The starting design is an 80-residue minibinder of three helices, set against an aryl-sulfate sulfotransferase from Alphaproteobacteria.

Target sequence: METAALAPVLDRRPIKRSVTIAGHATSISLEPMFWQGLQALAQEQGRSLASLVAAIDRIRGDNGLPSAIRQVLYARASERSEKRFSALSPIEPGSPPDH

Starting binder sequence: NEEIDEEIMEELQELAIQIYYFIYVPRNGDGFSPSKIIKKLKRILRILKQLLKKTKDPEIRKAIREYIKVIRKLIKKIKN

Predicted structure:
């Protein structure tokens, strides 16, 4: 069994990190699973953690930045989970090709 | 097989983010109704039970069972 992503799902203690956004150091407190999710998403998009956080900051509107980050990560995880769940549903005979 | 177990571990990471989000949501008042949260948690529970059937790896099975336990506690807490 690998990593904090699977074992410490109950670790709810926030970790405070400084992230530079538009030249300003911004302090963000997030639970470990969300920091791991941010790092994974940034890696998937081929961008820095700071760049990803800045993008979320631009779209957050009236939401606080930690709340917006959690919402973005949840939305992504939920969409990916829905795709996998659809693939696990009753198996269609003659599985159709996708395009 | 090992390929299936790798896919299951990736799924577990996505499910963990969702479970952890719902542990946090009542703290922040993020706008999900209790019934919507329960519905989504029950969906995750079904996925976990399906994943448990697909793997023989004892460490992965242990992790899945822990997540199932967490979800059941969350559902009970939300209903109260």
């Amino acid at each position: 069994m690998e990593t904090a992503a699977l074992a410490p799902v109950l670790d709810r203690r926030p970790i405070k990190r400084s992230v530079t956004i538009a030249g300003h150091a911004t302090s963000i407190s997030l639970e470990p699973m969300f920091w791991q999710g941010l790092q994974a998403l940034a890696q998937e998009q081929g961008r820095s953690l700071a760049s990803l956080v800045a993008a979320i900051d631009r779209i957050r509107g009236d939401n606080g930045l930690p709340s917006a980050i959690r919402q973005v990560l949840y939305a992504r995880a939920s969409e990916r989970s829905e795709k996998r769940f659809s693939a696990l549903s009753p198996i269609e005979p003659g599985s159709p090709p996708d395009h | 097989n090992e390929e299936i177990d790798e896919e299951i571990m990736e799924e577990l990471q996505e499910l963990a983010i969702q479970i952890y989000y719902f542990i946090y949501v009542p703290r922040n008042g993020d706008g999900f109704s209790p019934s919507k949260i329960i519905k989504k948690l029950k969906r995750i529970l079904r996925i976990l039970k399906q994943l448990l059937k697909k793997t023989k790896d004892p460490e992965i099975r242990k992790a899945i069972r822990e997540y199932i336990k967490v979800i059941r506690k969350l559902i009970k807490k939300i209903k109260n």

The structures and binding effects described here may be plausible, but all are computed and none is measured.

Helix 1 of the binder makes most of the interface. Its Glu10, Glu11 and Glu14 face a basic patch formed by target Arg80 and Arg84. Binder Ile17, Gln18, Tyr21 and Phe22 cover a largely nonpolar surface that includes target Phe34, Leu73, Tyr74 and Ala77, while binder Tyr20 and Tyr24 lie against target Glu31. This design is the initial lead, and each mutant is built on and compared with the current lead.

The first mutant combines E14G and Q18I, and predicted binding is essentially unchanged. Glycine gives up the salt bridge to target Arg80. Isoleucine loses glutamine's hydrogen bonds but still rests on target Tyr74, Ala77 and Ser78. New contacts from binder Lys40, including a salt bridge to target Glu82, may compensate. Neither replacement is kept.

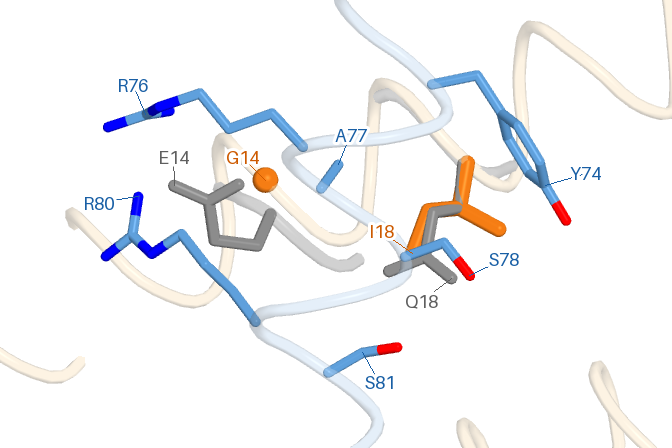
Q18I and E14G near target Tyr74, Ala77 and Arg80, with old side chains gray, new ones orange and target residues blue. The close-ups each come from a single predicted structure, whose polar contacts are dashed; only those that persist from model to model count as bonds in the text.

Pairing E11K with I17A brings a large predicted loss. In the current lead, Glu11 pairs with target Arg84, and Ile17 fits against target Met33, Leu73 and Ala77. The mutant cannot be placed reliably, so charge repulsion and lost hydrophobic contact are only likely explanations.

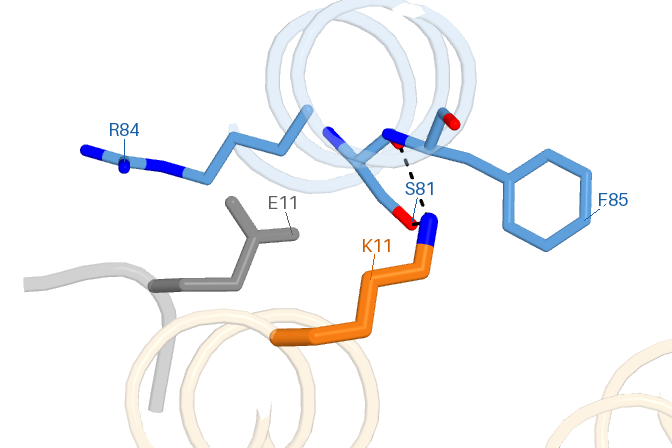
E11K beside target Ser81, Arg84 and Phe85.

Q18L with A63I is predicted to improve binding, and this mutant becomes the current lead. Leu18 gives up glutamine's hydrogen bonds but still covers target Tyr74, Ala77 and Ser78, where a ring and a methyl group may suit a nonpolar partner. The binder shifts, and its Tyr20 and Tyr24 gain hydrogen bonds to target Glu31 and Arg12, respectively. Ile63, in helix 3, makes no lasting target contact, though an indirect contribution is possible.

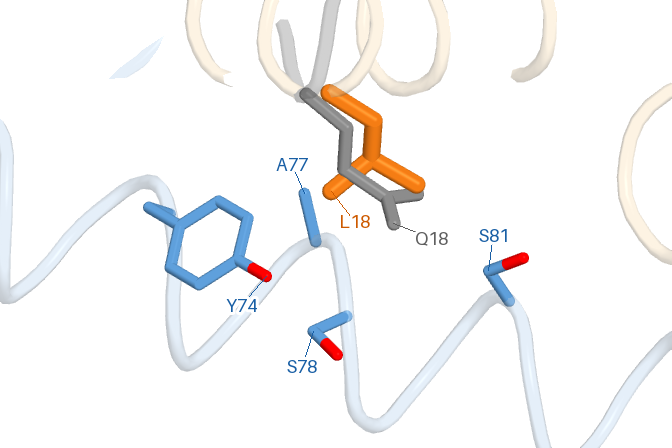
Q18L among target Tyr74, Ala77, Ser78 and Ser81.

With E11Y, E14Q, R46M and L74F, predicted binding is weaker. Binder Tyr11 and Gln14 form hydrogen bonds, but the glutamates' salt bridges to target Arg76, Arg80 and Arg84 are gone. Binder Met46 loses a hydrogen bond to target Ser89, and the new Phe74 finds no stable partner. The binder also moves, drawing its Ile17 off target Phe34, Leu73 and Tyr74. Any of these losses could contribute.

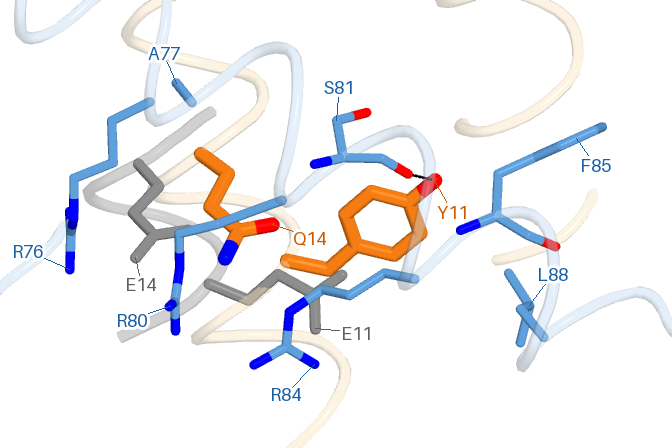
E14Q and E11Y near target Arg76, Arg80, Arg84 and Phe85.

The combination E11I, Y20A, Y24E and K54M yields a predicted gain, and all four are carried forward. Binder Ile11 trades a salt bridge for packing against target Arg84 and Phe85, while Met54 reaches from helix 2 to target Leu88 and Ser89. The small Ala20 still touches target Met33 and Phe34. Binder Glu24 pairs with target Arg12, although it sits near the like charge of target Glu31. As the binder resettles, its Ile4 and Glu7 also meet target Leu88, so wider coverage of this hydrophobic patch may explain the gain.

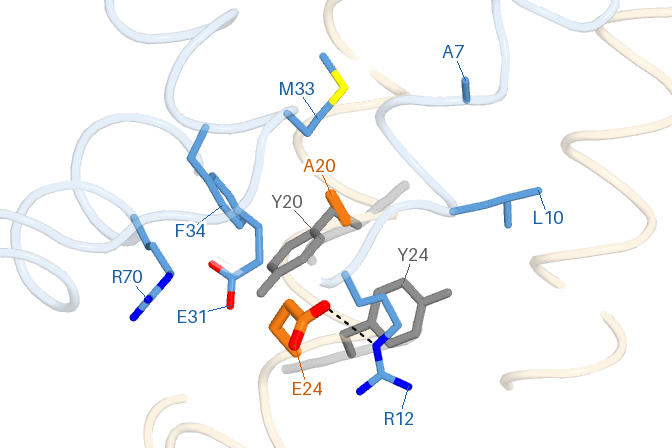
Y20A and Y24E near target Arg12, Glu31, Met33 and Phe34.

F32L with R46Q is computed to be neutral and is not retained. The binder's loop residue 32 loses its contact with target Tyr74, which suggests that this contact is dispensable. Binder position 46 has no persistent target partner before or after.

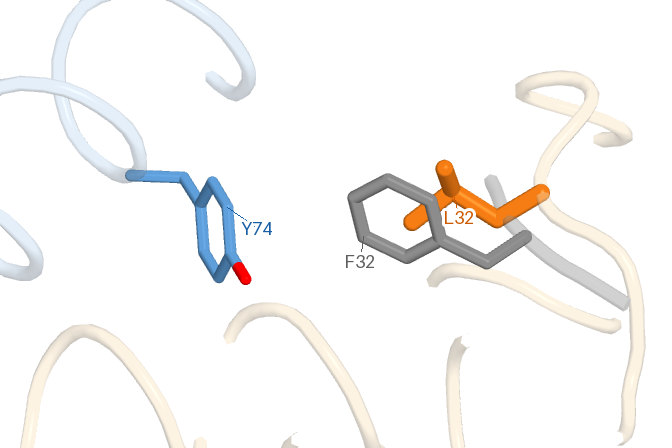
F32L and target Tyr74.

F22Y and I23K leave predicted binding about the same, so the current lead stands. Binder Tyr22 adds a hydrogen bond to target Tyr74, and Lys23 makes hydrogen bonds with target Val9 and Arg12. The lysine also brings positive charge close to that arginine, which may cancel the benefit.

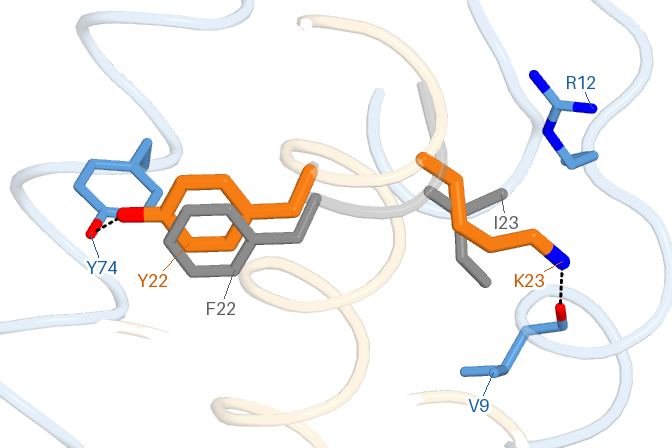
I23K and F22Y with target Val9, Arg12 and Tyr74.

Together, E14Q and A16W are predicted to impair binding. The tryptophan spreads over target Leu6, Val9 and Met33, but binder position 14 loses its salt bridge to target Arg80 and its contact with Ala77 on the same target helix. Because glycine was tolerated there earlier, lost charge may not be the whole cause. The bulky tryptophan could carry its own cost.

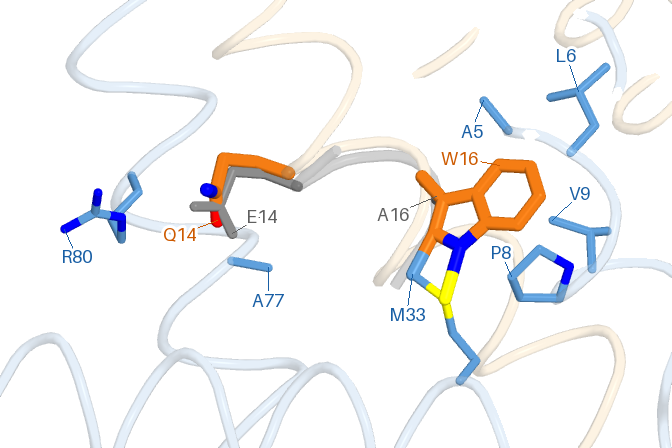
E14Q and A16W near target Leu6, Val9, Met33 and Arg80.

For E7R with A16S, there is no appreciable predicted change, and neither is adopted. Binder Arg7 loses the salt bridge to target Arg84 but stays against target Leu88, while Ser16, like alanine, only grazes the target. That salt bridge appears not to be essential.

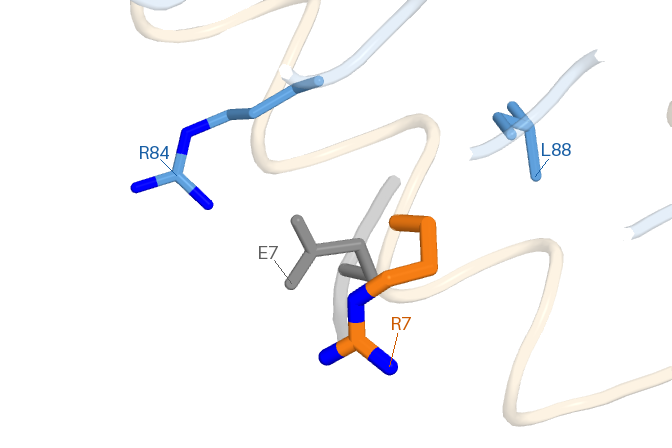
E7R beside target Arg84 and Leu88.

A mutant carrying E7F, I47E, Q50H and E59V is computed to be unfavorable. Binder Phe7 keeps its neighbors but cannot form a salt bridge, and Val59 remains peripheral. Binder Glu47 and His50 both lie against target Phe85, while binder Ile11 loses touch with it. Placing a carboxylate on this aromatic surface is a plausible penalty, though it is not tested alone.

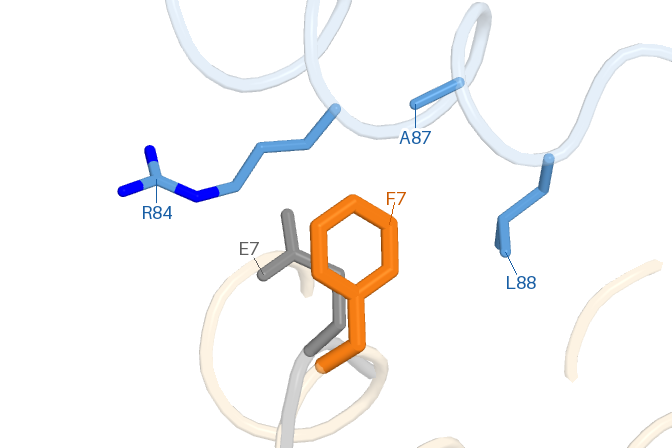
E7F near target Arg84, Ala87 and Leu88.

Predicted binding is much weaker with E14Q, L18I, Y21L and K40L, and no reliable bound arrangement emerges. In the current lead, Tyr21 nestles among target Phe34, Arg70, Gln71 and Tyr74, a space leucine probably fills poorly. The mutant also removes the charge facing target Arg80, reshapes binder position 18 and replaces a lysine that skims target Tyr74, so no single cause can be assigned.

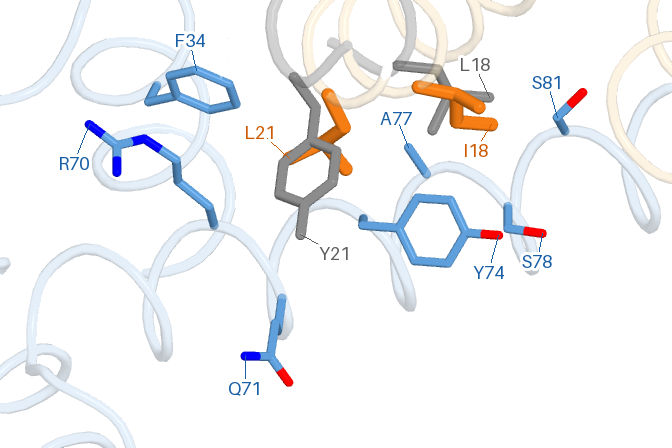
Y21L and L18I with target Phe34, Arg70, Tyr74 and Ala77.

Introducing I8R, F22I, E24L and N28M produces a large predicted loss. Binder Ile22 only brushes target Tyr74, where phenylalanine rested. Binder Leu24 meets target Glu31 and Phe34 but forfeits the salt bridge to target Arg12. The new Arg8 contacts target Leu88 as binder Ile4 and Glu7 leave it, and Met28 stays marginal. Lost aromatic packing and lost polar pairing may both matter.

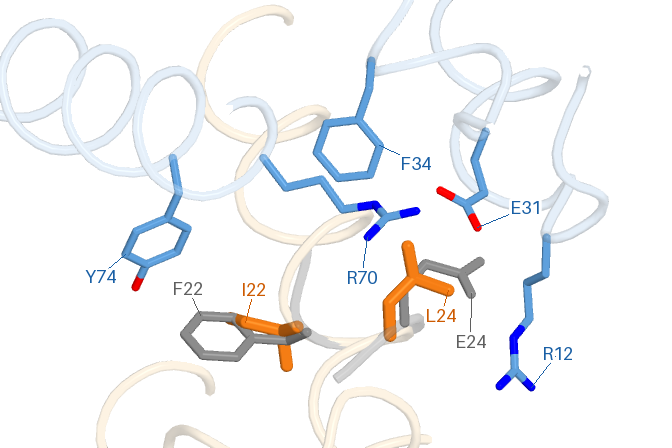
E24L and F22I near target Arg12, Glu31, Phe34 and Tyr74.

Y21D with E24A is computed to be strongly unfavorable. Binder Asp21 no longer reaches target Arg70 or Gln71, and it puts a charge against the rings of target Phe34 and Tyr74, where shedding water is probably costly. Binder Ala24 cannot pair with target Arg12.

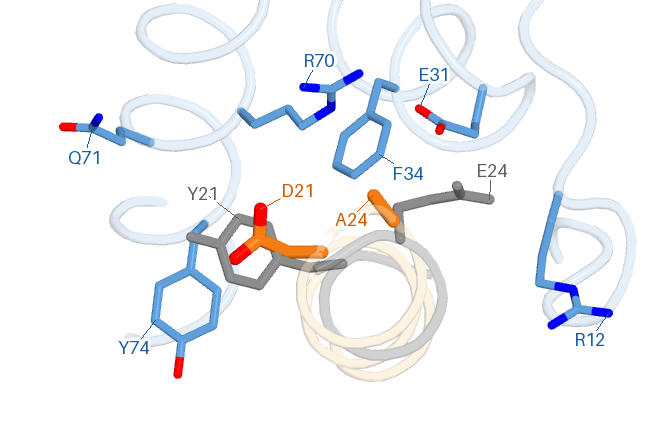
Y21D and E24A among target Arg12, Glu31, Phe34, Arg70 and Tyr74.

The replacements L18Y, E24Y, F32M and R46E weaken predicted binding. Binder Tyr18 loses contact with target Ala77, perhaps because its ring fits less closely than leucine. Binder Tyr24 lies on target Glu31 and Phe34, without the former salt bridge. Binder Met32 still touches target Tyr74, and Glu46 has no regular target partner.

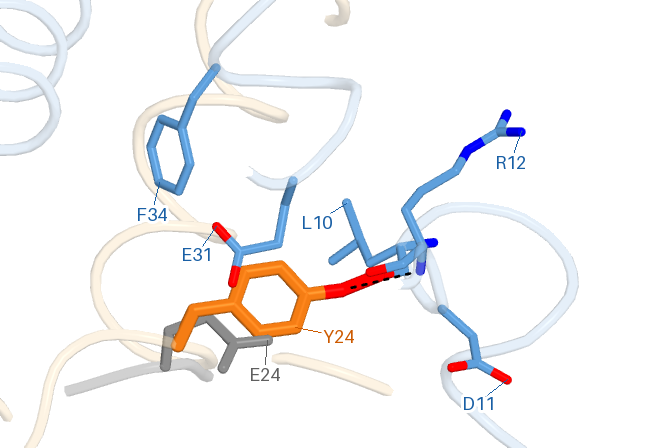
E24Y near target Arg12, Glu31 and Phe34.

With E24H and V70I, predicted binding is stronger, and both enter the current lead. Histidine gives up the salt bridge to target Arg12, but it replaces the like-charge approach to target Glu31 with a hydrogen bond and rests against target Phe34. Binder Ile70 only lightly touches target Leu10, so histidine is the likelier contributor, although the two are not separated.

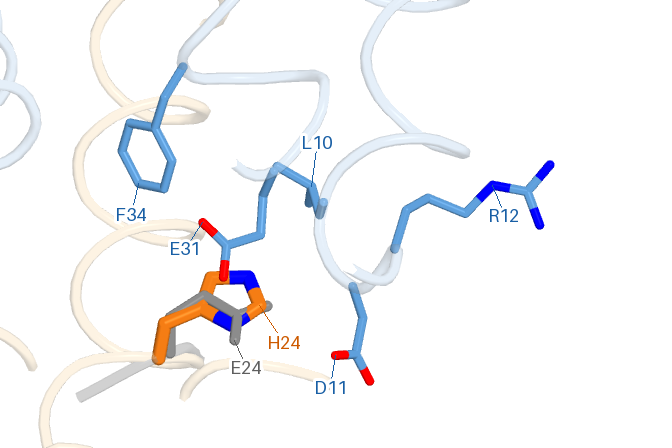
E24H near target Arg12, Glu31 and Phe34.

Combining L18D, A20G, I60R and Y67M is predicted to impair binding severely. Binder Asp18 hydrogen-bonds to target Ser78 and Ser81 but leaves target Tyr74. Binder Gly20 retains little contact with target Met33 and may loosen the helix. In helix 3, position 67 switches from target Leu10 to Leu6, and Arg60 makes no lasting contact. The shifted binder also parts its Ile17 from target Leu73, and the new polar contacts apparently cannot repay the lost packing.

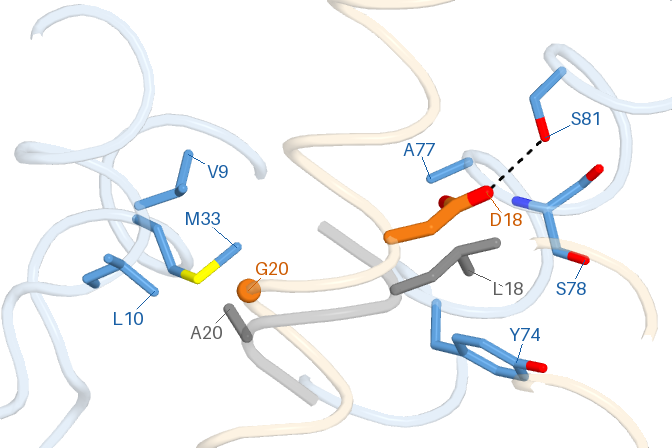
L18D and A20G near target Met33, Tyr74, Ser78 and Ser81.

The best design is therefore the lead obtained with E24H and V70I. It differs from the start by E11I, Q18L, Y20A, Y24H, K54M, A63I and V70I, and its predicted binding is much stronger.

Final binder sequence: NEEIDEEIMEILQELAILIAYFIHVPRNGDGFSPSKIIKKLKRILRILKQLLKMTKDPEIRKIIREYIKIIRKLIKKIKN

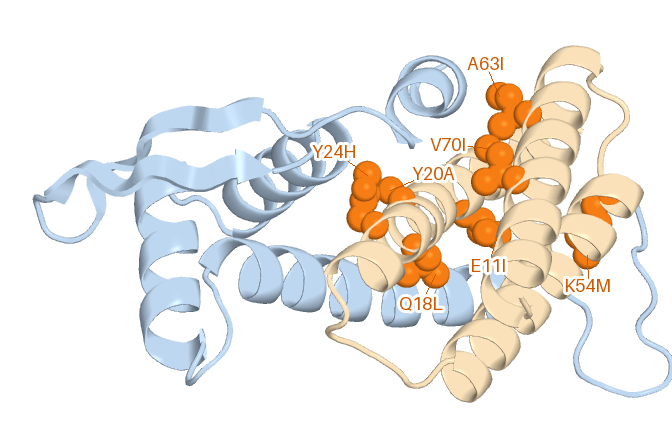
The final complex, with the target pale blue, the binder pale orange and side chains that differ from the start as orange spheres.

For this target, the predictions favor a helix with a hydrophobic center. Binder Ile17, Leu18, Tyr21 and Phe22 cover target Phe34, Leu73, Tyr74 and Ala77, with aliphatic side chains at the first two positions and aromatic rings at the other two. Alanine suffices at binder position 20, against target Met33. A second patch, target Phe85 and Leu88, suits the nonpolar binder residues Ile11, Ile47, Leu51 and Met54. At the margins, binder glutamates complement target Arg80 and Arg84, though some of these salt bridges appear expendable. Binder position 24 fares best with histidine, which can both hydrogen-bond to target Glu31 and lie against target Phe34.

Because the replacements come in groups, these preferences are inferences. The predictions argue against aspartate at binder position 18 or 21, smaller side chains at 17, 21 or 22, glycine at 20, a purely aliphatic residue at 24, lysine at 11, glutamine at 14, and an acidic side chain against target Phe85.